Mutating a minibinder against a Paenibacillaceae imine deaminase

The target is a reactive intermediate/imine deaminase from Paenibacillaceae.

Target sequence: MNTNLNYGMDEVPFSPATPTDSLLFVSGQGATDPVTGEVTADDLEGQTLMTIRNISKILAQSGLTLEDVVKVNIYLKNRADYELFNRIYARLFPRPYPARTLVYCDLNFDLLVEIDVVAQLRKSTE

Starting binder: DEELKRRIEEVVEALSEGKYEEAKRLLEEIAIEYLKFRDLSPEMKRALELIFSAGLYFIEKGNYKVAKEILEDFVSQ

Here is the predicted structure of the unmutated complex.
């Protein structure tokens, strides 16, 4: 499954996630269809839901959930979306909330939001 | 949860049959029951919140193909 932002290529110069000994770094995700790579929603609500879904799927490949996230970086296109973004975010991220940075910037494609996370890996019990 | 999967399959079937208001109503009923009344782990509750919210979002927007894909992906888990 390809959850990387697709730049019109089958192969992109970045991984969906990269582990260290203790942390998993997840590449910036957007609201892309995992089959087509196209942006699937045209407003902030739909894009935030799909972005977090894509992050959750990448985390699950390492046996992790949003509860394992320790840092979130958020890139919003429009300042007016801050309040709505926070309402959606607060429903989906666990308490206590991870550390967070949010900035406003232009984004590729028709993206309104992009998110990357750092998660703590779970030690093997065997 | 076999009961949850069966109920979500009913939503998928309704979407496939073009019964979009029925699909929305069924998914809303499932969301209320599981998020408000069932005793779920916090992780499961957040996972379901995401799936139900995304499913309802796309049904409301008339993008039934994407709504169906999201729900099918969940039941194939």
């Amino acid at each position: 499954m390809n959850t990387n932002l697709n730049y019109g290529m089958d192969e992109v110069p970045f991984s969906p996630a990269t582990p260290t000994d203790s942390l998993l770094f997840v590449s910036g995700q957007g609201a892309t269809d995992p089959v087509t790579g196209e942006v699937t929603a045209d407003d902030l609500e739909g894009q935030t839901l799909m972005t977090i879904r894509n992050i959750s799927k990448i985390l699950a490949q390492s046996g992790l959930t949003l509860e394992d996230v320790v840092k979130v970086n958020i890139y919003l296109k429009n300042r007016a979306d801050y309040e709505l973004f926070n309402r959606i975010y607060a429903r989906l991220f666990p308490r206590p909330y991870p550390a967070r940075t949010l900035v406003y910037c232009d984004l590729n494609f028709d993206l309104l939001v992009e998110i990357d996370v750092v998660a703590q890996l779970r030690k093997s019990t065997e | 949860d076999e009961e949850l999967k069966r109920r979500i399959e009913e939503v998928v079937e309704a979407l496939s049959e073009g019964k979009y208001e029925e699909a929305k109503r069924l998914l809303e009923e499932i969301a209320i029951e599981y998020l408000k009344f069932r005793d779920l782990s916090p992780e499961m509750k957040r996972a379901l919140e995401l799936i139900f919210s995304a499913g309802l979002y796309f049904i409301e927007k008339g993008n039934y193909k994407v709504a169906k894909e999201i729900l099918e992906d969940f039941v194939s888990q």

Every structure and outcome here is a computational prediction rather than a measurement.

The first step is E49K/A54S/N63E. Binder E49, in helix 3, forms a salt bridge with target R91 and rests on L92, while A54 and loop residue N63 only graze target L49 and T40, respectively. The variant ranks far worse. K49 and S54 barely reach the target, and E63 has no steady contact. Replacing a salt bridge with like charges plausibly contributes.

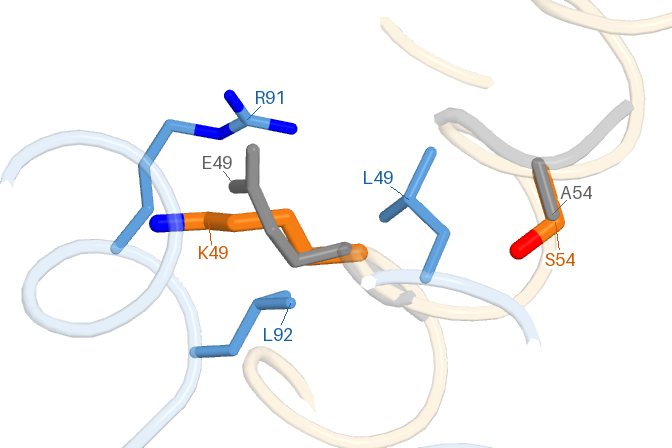
E49K/A54S near target L49, R91 and L92, with old side chains gray, new ones orange and target residues blue. Only one of the repeated predictions is pictured each time, with dashes for its possible hydrogen bonds; some don't hold up in repeat predictions, and the text doesn't count them.

Next comes E49K/L50E, where binder L50 sits against target L49, I52, R53 and L92. This is predicted to weaken binding. K49 lies against target R91, E50 hydrogen bonds to target S56, and binder S53 loses its contacts. The new hydrogen bond probably cannot repay the lost hydrophobic packing and salt bridge.

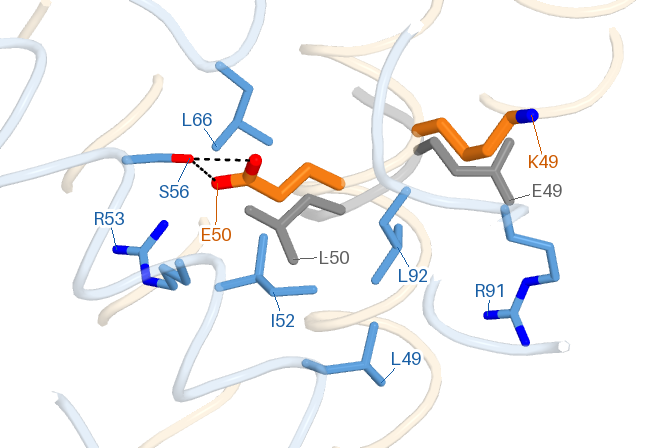
E49K/L50E with target L49, I52, R53, S56, R91 and L92.

S53G/F58M changes a serine that touches target L49 and hydrogen bonds to R91, and a phenylalanine lying on target A41 and M50. The ranking hardly moves, so the parent stays. G53 only brushes target L49, but M58 meets T40 and M50, and binder I70 also reaches M50. The serine's hydrogen bond seems dispensable.

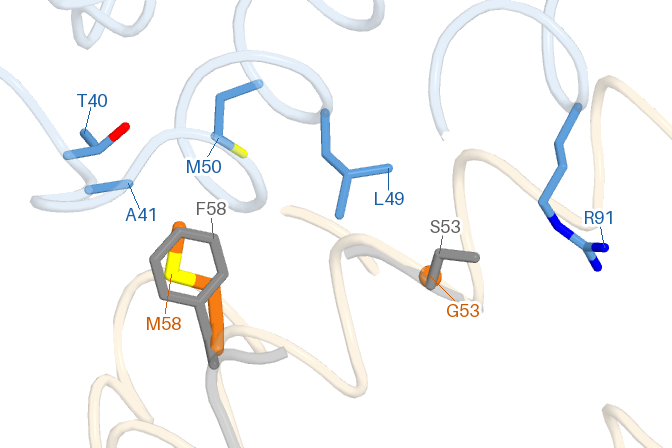
S53G/F58M with target T40, A41, L49, M50 and R91.

In E43W/Y57E, binder E43 hydrogen bonds to target T65 and sits close to the like-charged E67. Y57 covers target A41, D43, E45 and G46, hydrogen bonding to D43. The calculation strongly disfavors the pair, and finds no reliable binding pose. Glutamate at 57 would face two target acids, a likely problem, though the tryptophan may also matter.

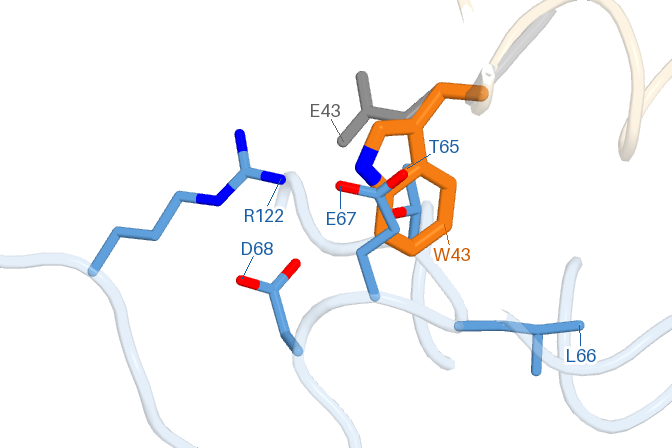
E43W overlaid on the parent's pose, near target T65, E67 and R122.

Y57T/I70W replaces the same tyrosine along with I70, which leans on target R53 from helix 4. By the model, this variant is far less likely to bind, and its placement is uncertain. Threonine may be too short to do the ring's job, or tryptophan too bulky.

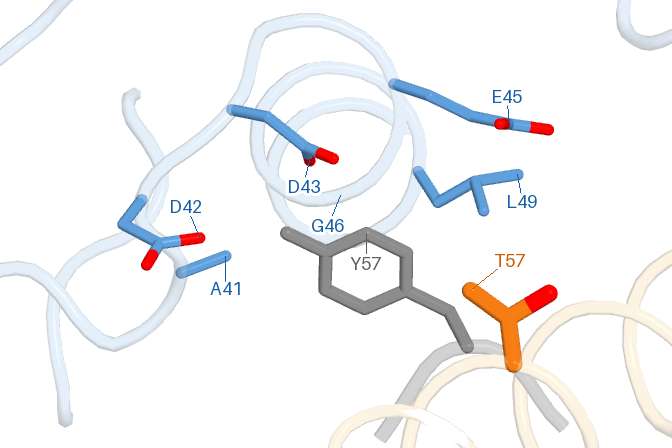
Y57T near target A41, D43, E45 and G46.

E49I/L50W alters the binder's salt bridge to target R91 and the leucine beside target I52 and L92. Predicted binding is about unchanged, and the parent is retained. I49 makes only glancing contact. W50 packs against target L49 and R53 and hydrogen bonds to the L49 backbone, which perhaps offsets losing I52 and L92.

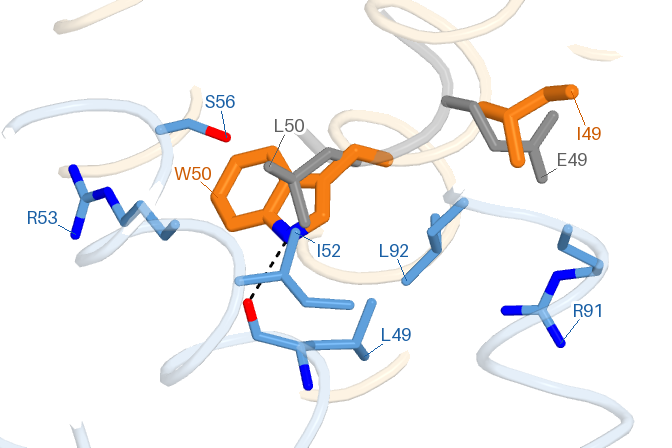
E49I/L50W with target L49, I52, R53, R91 and L92.

E49L/Y57H again changes the partner of target R91, now with the tyrosine over target D43 and G46. The pair is predicted to boost binding and becomes the parent. Binder L49 packs against target R91 and L92. H57 keeps the D43 hydrogen bond, adds one to the G46 backbone and touches target L49. Binder F58 gains target G46 and I70 gains M50, while K61 loses its salt bridge to D43. Leucine likely suits the nonpolar stem of R91, and the smaller ring may seat more closely, but their contributions cannot be separated.

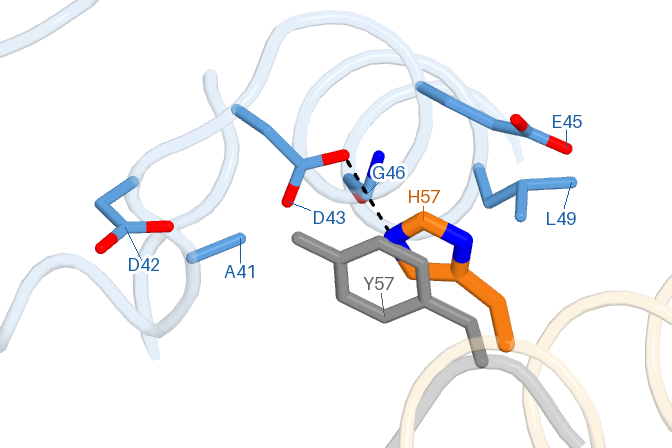
Y57H with target D43, E45, G46 and L49.

From this parent, L50Q/F58K replaces the leucine on the patch around target I52 and the phenylalanine on target A41, G46 and M50. It ranks far worse, with no dependable pose. Both mutations put polar groups on largely nonpolar surface, where shedding water is probably costly.

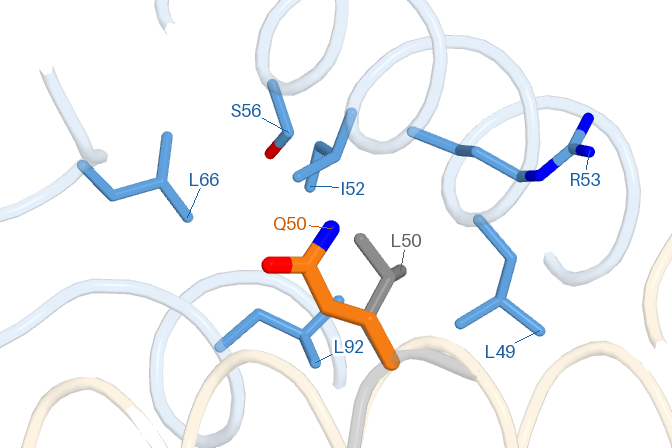
L50Q overlaid on the parent's pose, near target L49, I52, R53 and L92.

L50F/S53E changes that leucine and the serine bonded to target R91. The model predicts greatly diminished binding. E53 does form a salt bridge with R91, but F50 keeps only target L49 and R53, and binder E43 and R46 lose contacts. The extra bulk may displace this end of helix 3.

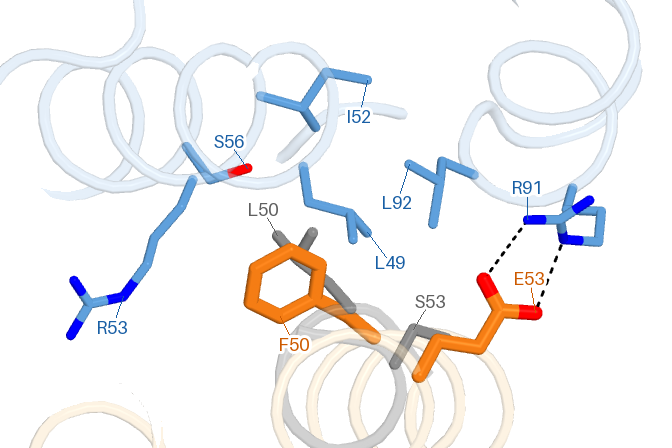
L50F/S53E with target L49, I52, R53, R91 and L92.

E43Q/R46A/D73E involves three charged binder residues. In this parent, E43 contacts target T65 and E67 and pairs with R122. R46 pairs with target E67 while lying across L92, F93 and P94, and D73 pairs with target R53 and K57. The calculation disfavors the variant. Q43 hydrogen bonds to E67 and E73 preserves its salt bridges, but A46 scarcely reaches L92. Losing the arginine's reach and the R122 pairing likely explains the drop.

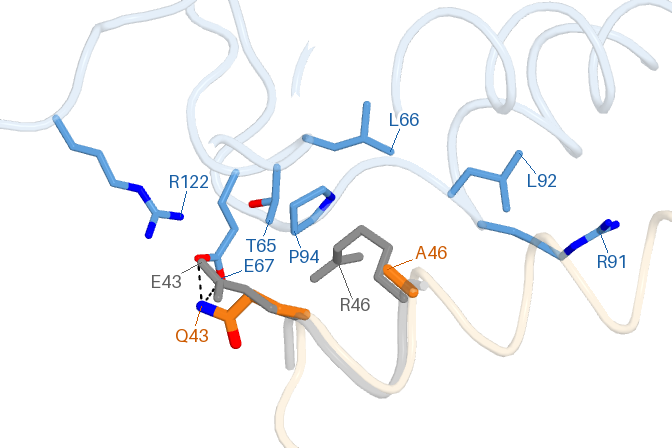
E43Q/R46A with target T65, E67, L92, P94 and R122.

L50D/A54F replaces the leucine against target I52 and L92 and the alanine that skims target L49. Binding is predicted to be much weaker, and no convincing complex emerges. Aspartate would bury a charge on a greasy patch, and phenylalanine may not fit.

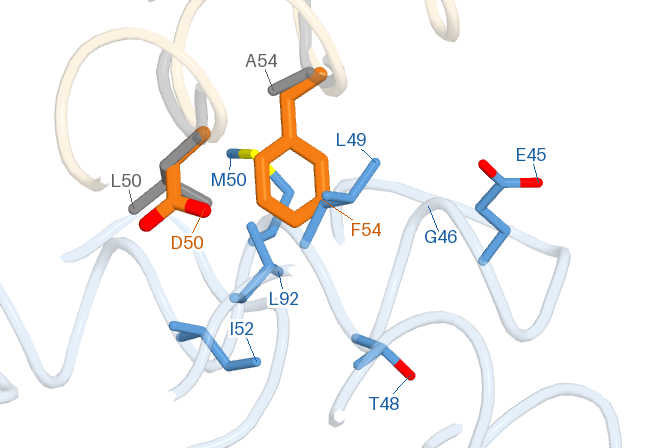
L50D/A54F overlaid on the parent's pose, near target L49, M50, I52 and L92.

A47E/G55A/K61R changes two binder positions with no steady target contact and a lysine that only grazes target D43. It ranks level with the parent and is not kept. E47 and A55 remain out of contact. R61 forms salt bridges with target D42 and D43, but binder E43 and R46 lose contacts elsewhere. Such edge salt bridges may add little, since water competes for them.

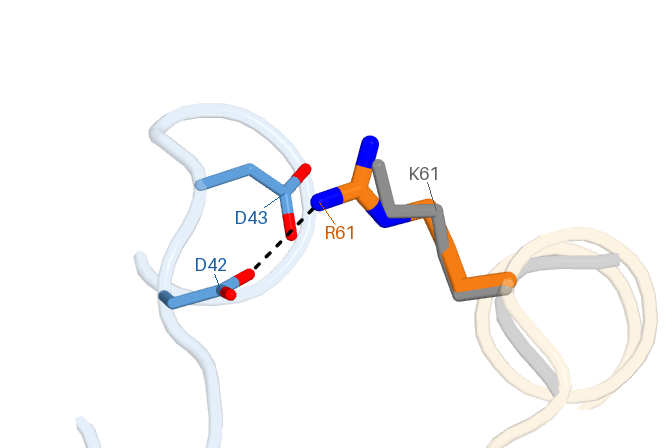
K61R with target D42 and D43.

L50E/H57F/K61F replaces the packed leucine, the histidine bonded to target D43 and G46, and the lysine near D43. The model finds this far less likely to bind and cannot place it with confidence. Phenylalanine cannot make the histidine's hydrogen bonds, and L50E has already appeared in a poorer variant.

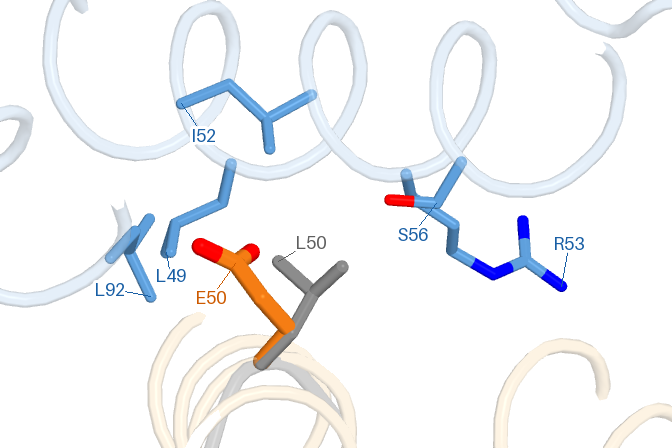
L50E overlaid on the parent's pose, near target L49, I52, R53 and L92.

L50Y/H57R revisits the leucine by target I52 and the histidine by target G46. A large loss of binding is predicted. Y50 contacts target L49 and R53 much as tryptophan did. R57 makes salt bridges with target D43 and E45 but lacks the G46 backbone bond, and binder E43 and R46 lose contacts. Charge matching apparently cannot make up for a poorer fit.

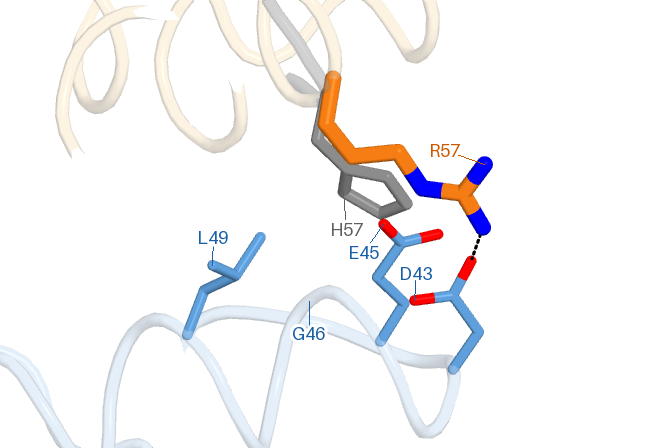
H57R with target D43, E45, G46 and L49.

L49F/A54Q/H57F changes the binder leucine on target R91 and L92, the alanine near target L49, and the hydrogen-bonding histidine. It ranks far below the parent, without a trustworthy pose. Lost hydrogen bonds at 57 may contribute, as may crowding at 49 or 54.

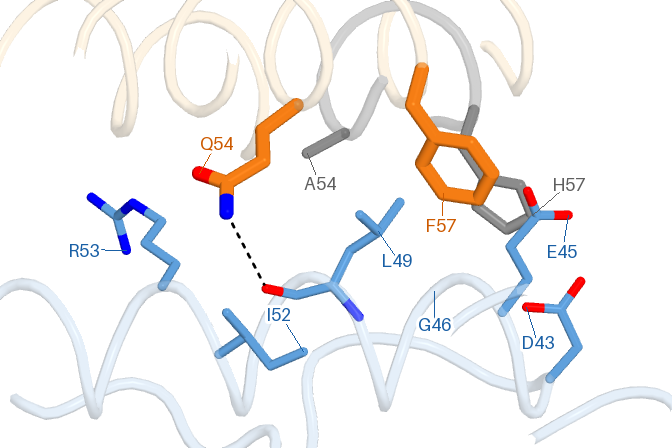
A54Q/H57F near target D43, E45, G46, L49 and R53.

R46F/H57R replaces the arginine spanning target E67 and L92 to P94, plus the histidine at target D43 and G46. The calculation heavily disfavors it and leaves the pose unresolved. Phenylalanine cannot pair with E67, though H57R also featured in an earlier large drop.

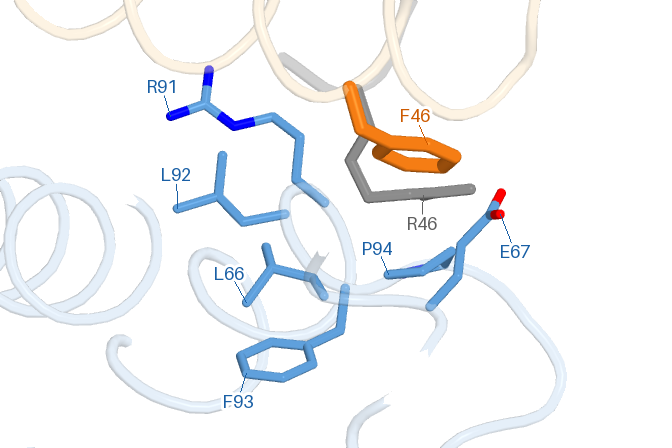
R46F near target E67, L92, F93 and P94.

E43I/E69Y/D73Y removes three binder acids: E43 by target T65 and R122, E69 near the like-charged target D33, and D73 paired with target R53 and K57. This is predicted to weaken binding sharply. I43 rests on target T65 and E67, Y69 on P34 and Y73 on K57. Packing seems a poor substitute for the lost polar bonds, even with the D33 repulsion gone.

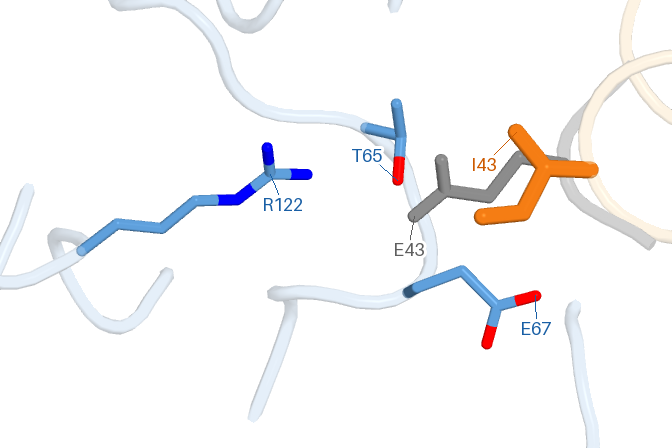
E43I with target T65, E67 and R122.

L50M/A54W/I70E alters the binder residues against target I52, L49 and M50, respectively. The result ranks far worse, and its pose is unreliable. Methionine is a mild swap, so an oversized tryptophan or a charge beside target M50 is the more natural suspect, though neither is isolated.

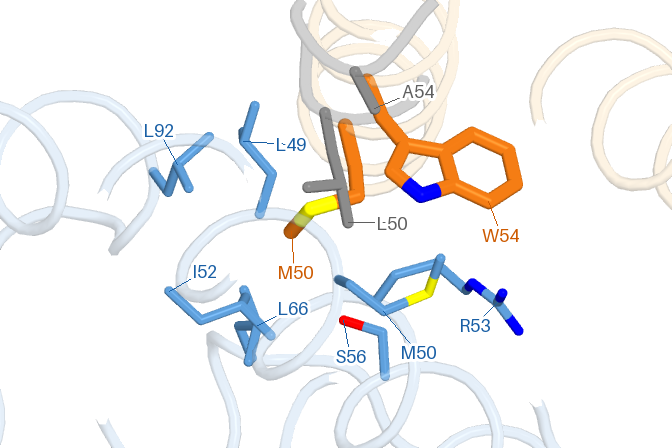
L50M/A54W overlaid on the parent's pose, near target L49, M50, I52, R53 and L92.

F37S/A54I/I70V changes a binder loop residue with no steady target contact, the alanine skimming target L49, and the isoleucine on target M50. It is predicted to strengthen binding and becomes the parent. S37 stays out of contact, I54 packs against target L49, M50 and R53, and V70 touches M50 and R53. Binder K61 now rests on target D43, and binder S53 loses its R91 hydrogen bond. Isoleucine probably fills space that alanine left empty, perhaps with valine making room, but the credit belongs to the set.

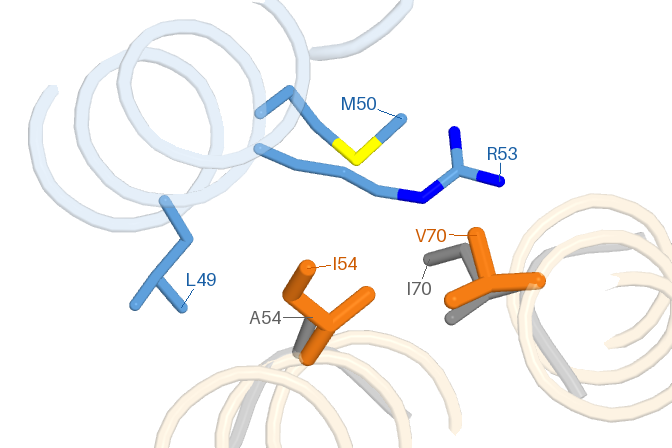
A54I/I70V with target L49, M50 and R53.

The best design overall carries F37S/E49L/A54I/Y57H/I70V. It ranks far better than the start and has a confidently predicted interface.

Final binder: DEELKRRIEEVVEALSEGKYEEAKRLLEEIAIEYLKSRDLSPEMKRALLLIFSIGLHFIEKGNYKVAKEVLEDFVSQ

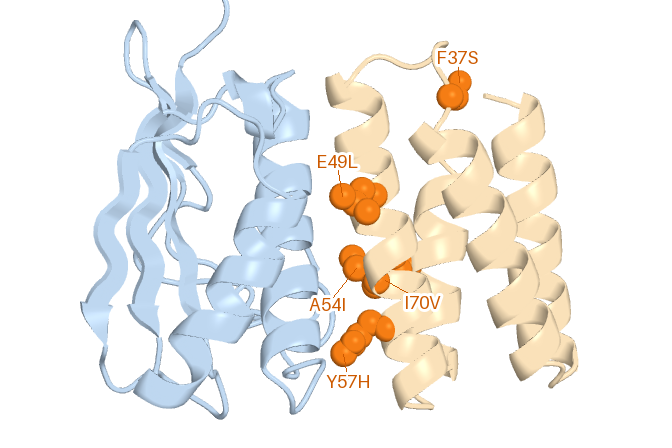
The final complex, with the target pale blue, the binder pale orange and the changed side chains as orange spheres.

The predictions favor a hydrophobic center of moderately sized side chains, carried mainly by binder helix 3. Leucine at binder 50 covers target L49, I52, R53 and L92, and only tryptophan, paired with E49I, held level there. Leucine at 49, isoleucine at 54, phenylalanine at 58 and valine at 70 extend the packing from target R91 to M50.

Around that center, the model prefers histidine at binder 57 for target D43 and the G46 backbone, glutamate at 43 for T65 and R122, arginine at 46 across L92 to P94, and an acid at 73 for R53 and K57. Binder positions 47, 53, 55 and 61 look more forgiving, although S53E appeared in a large drop.

The calculations argue against lysine at 49, polar or charged residues at 50 and 58, aromatics or polar residues at 54, and stripping the acids from 43 and 73. Extra salt bridges brought no predicted gain when other contacts were lost. Since every step combined mutations, these preferences for individual positions remain inferences.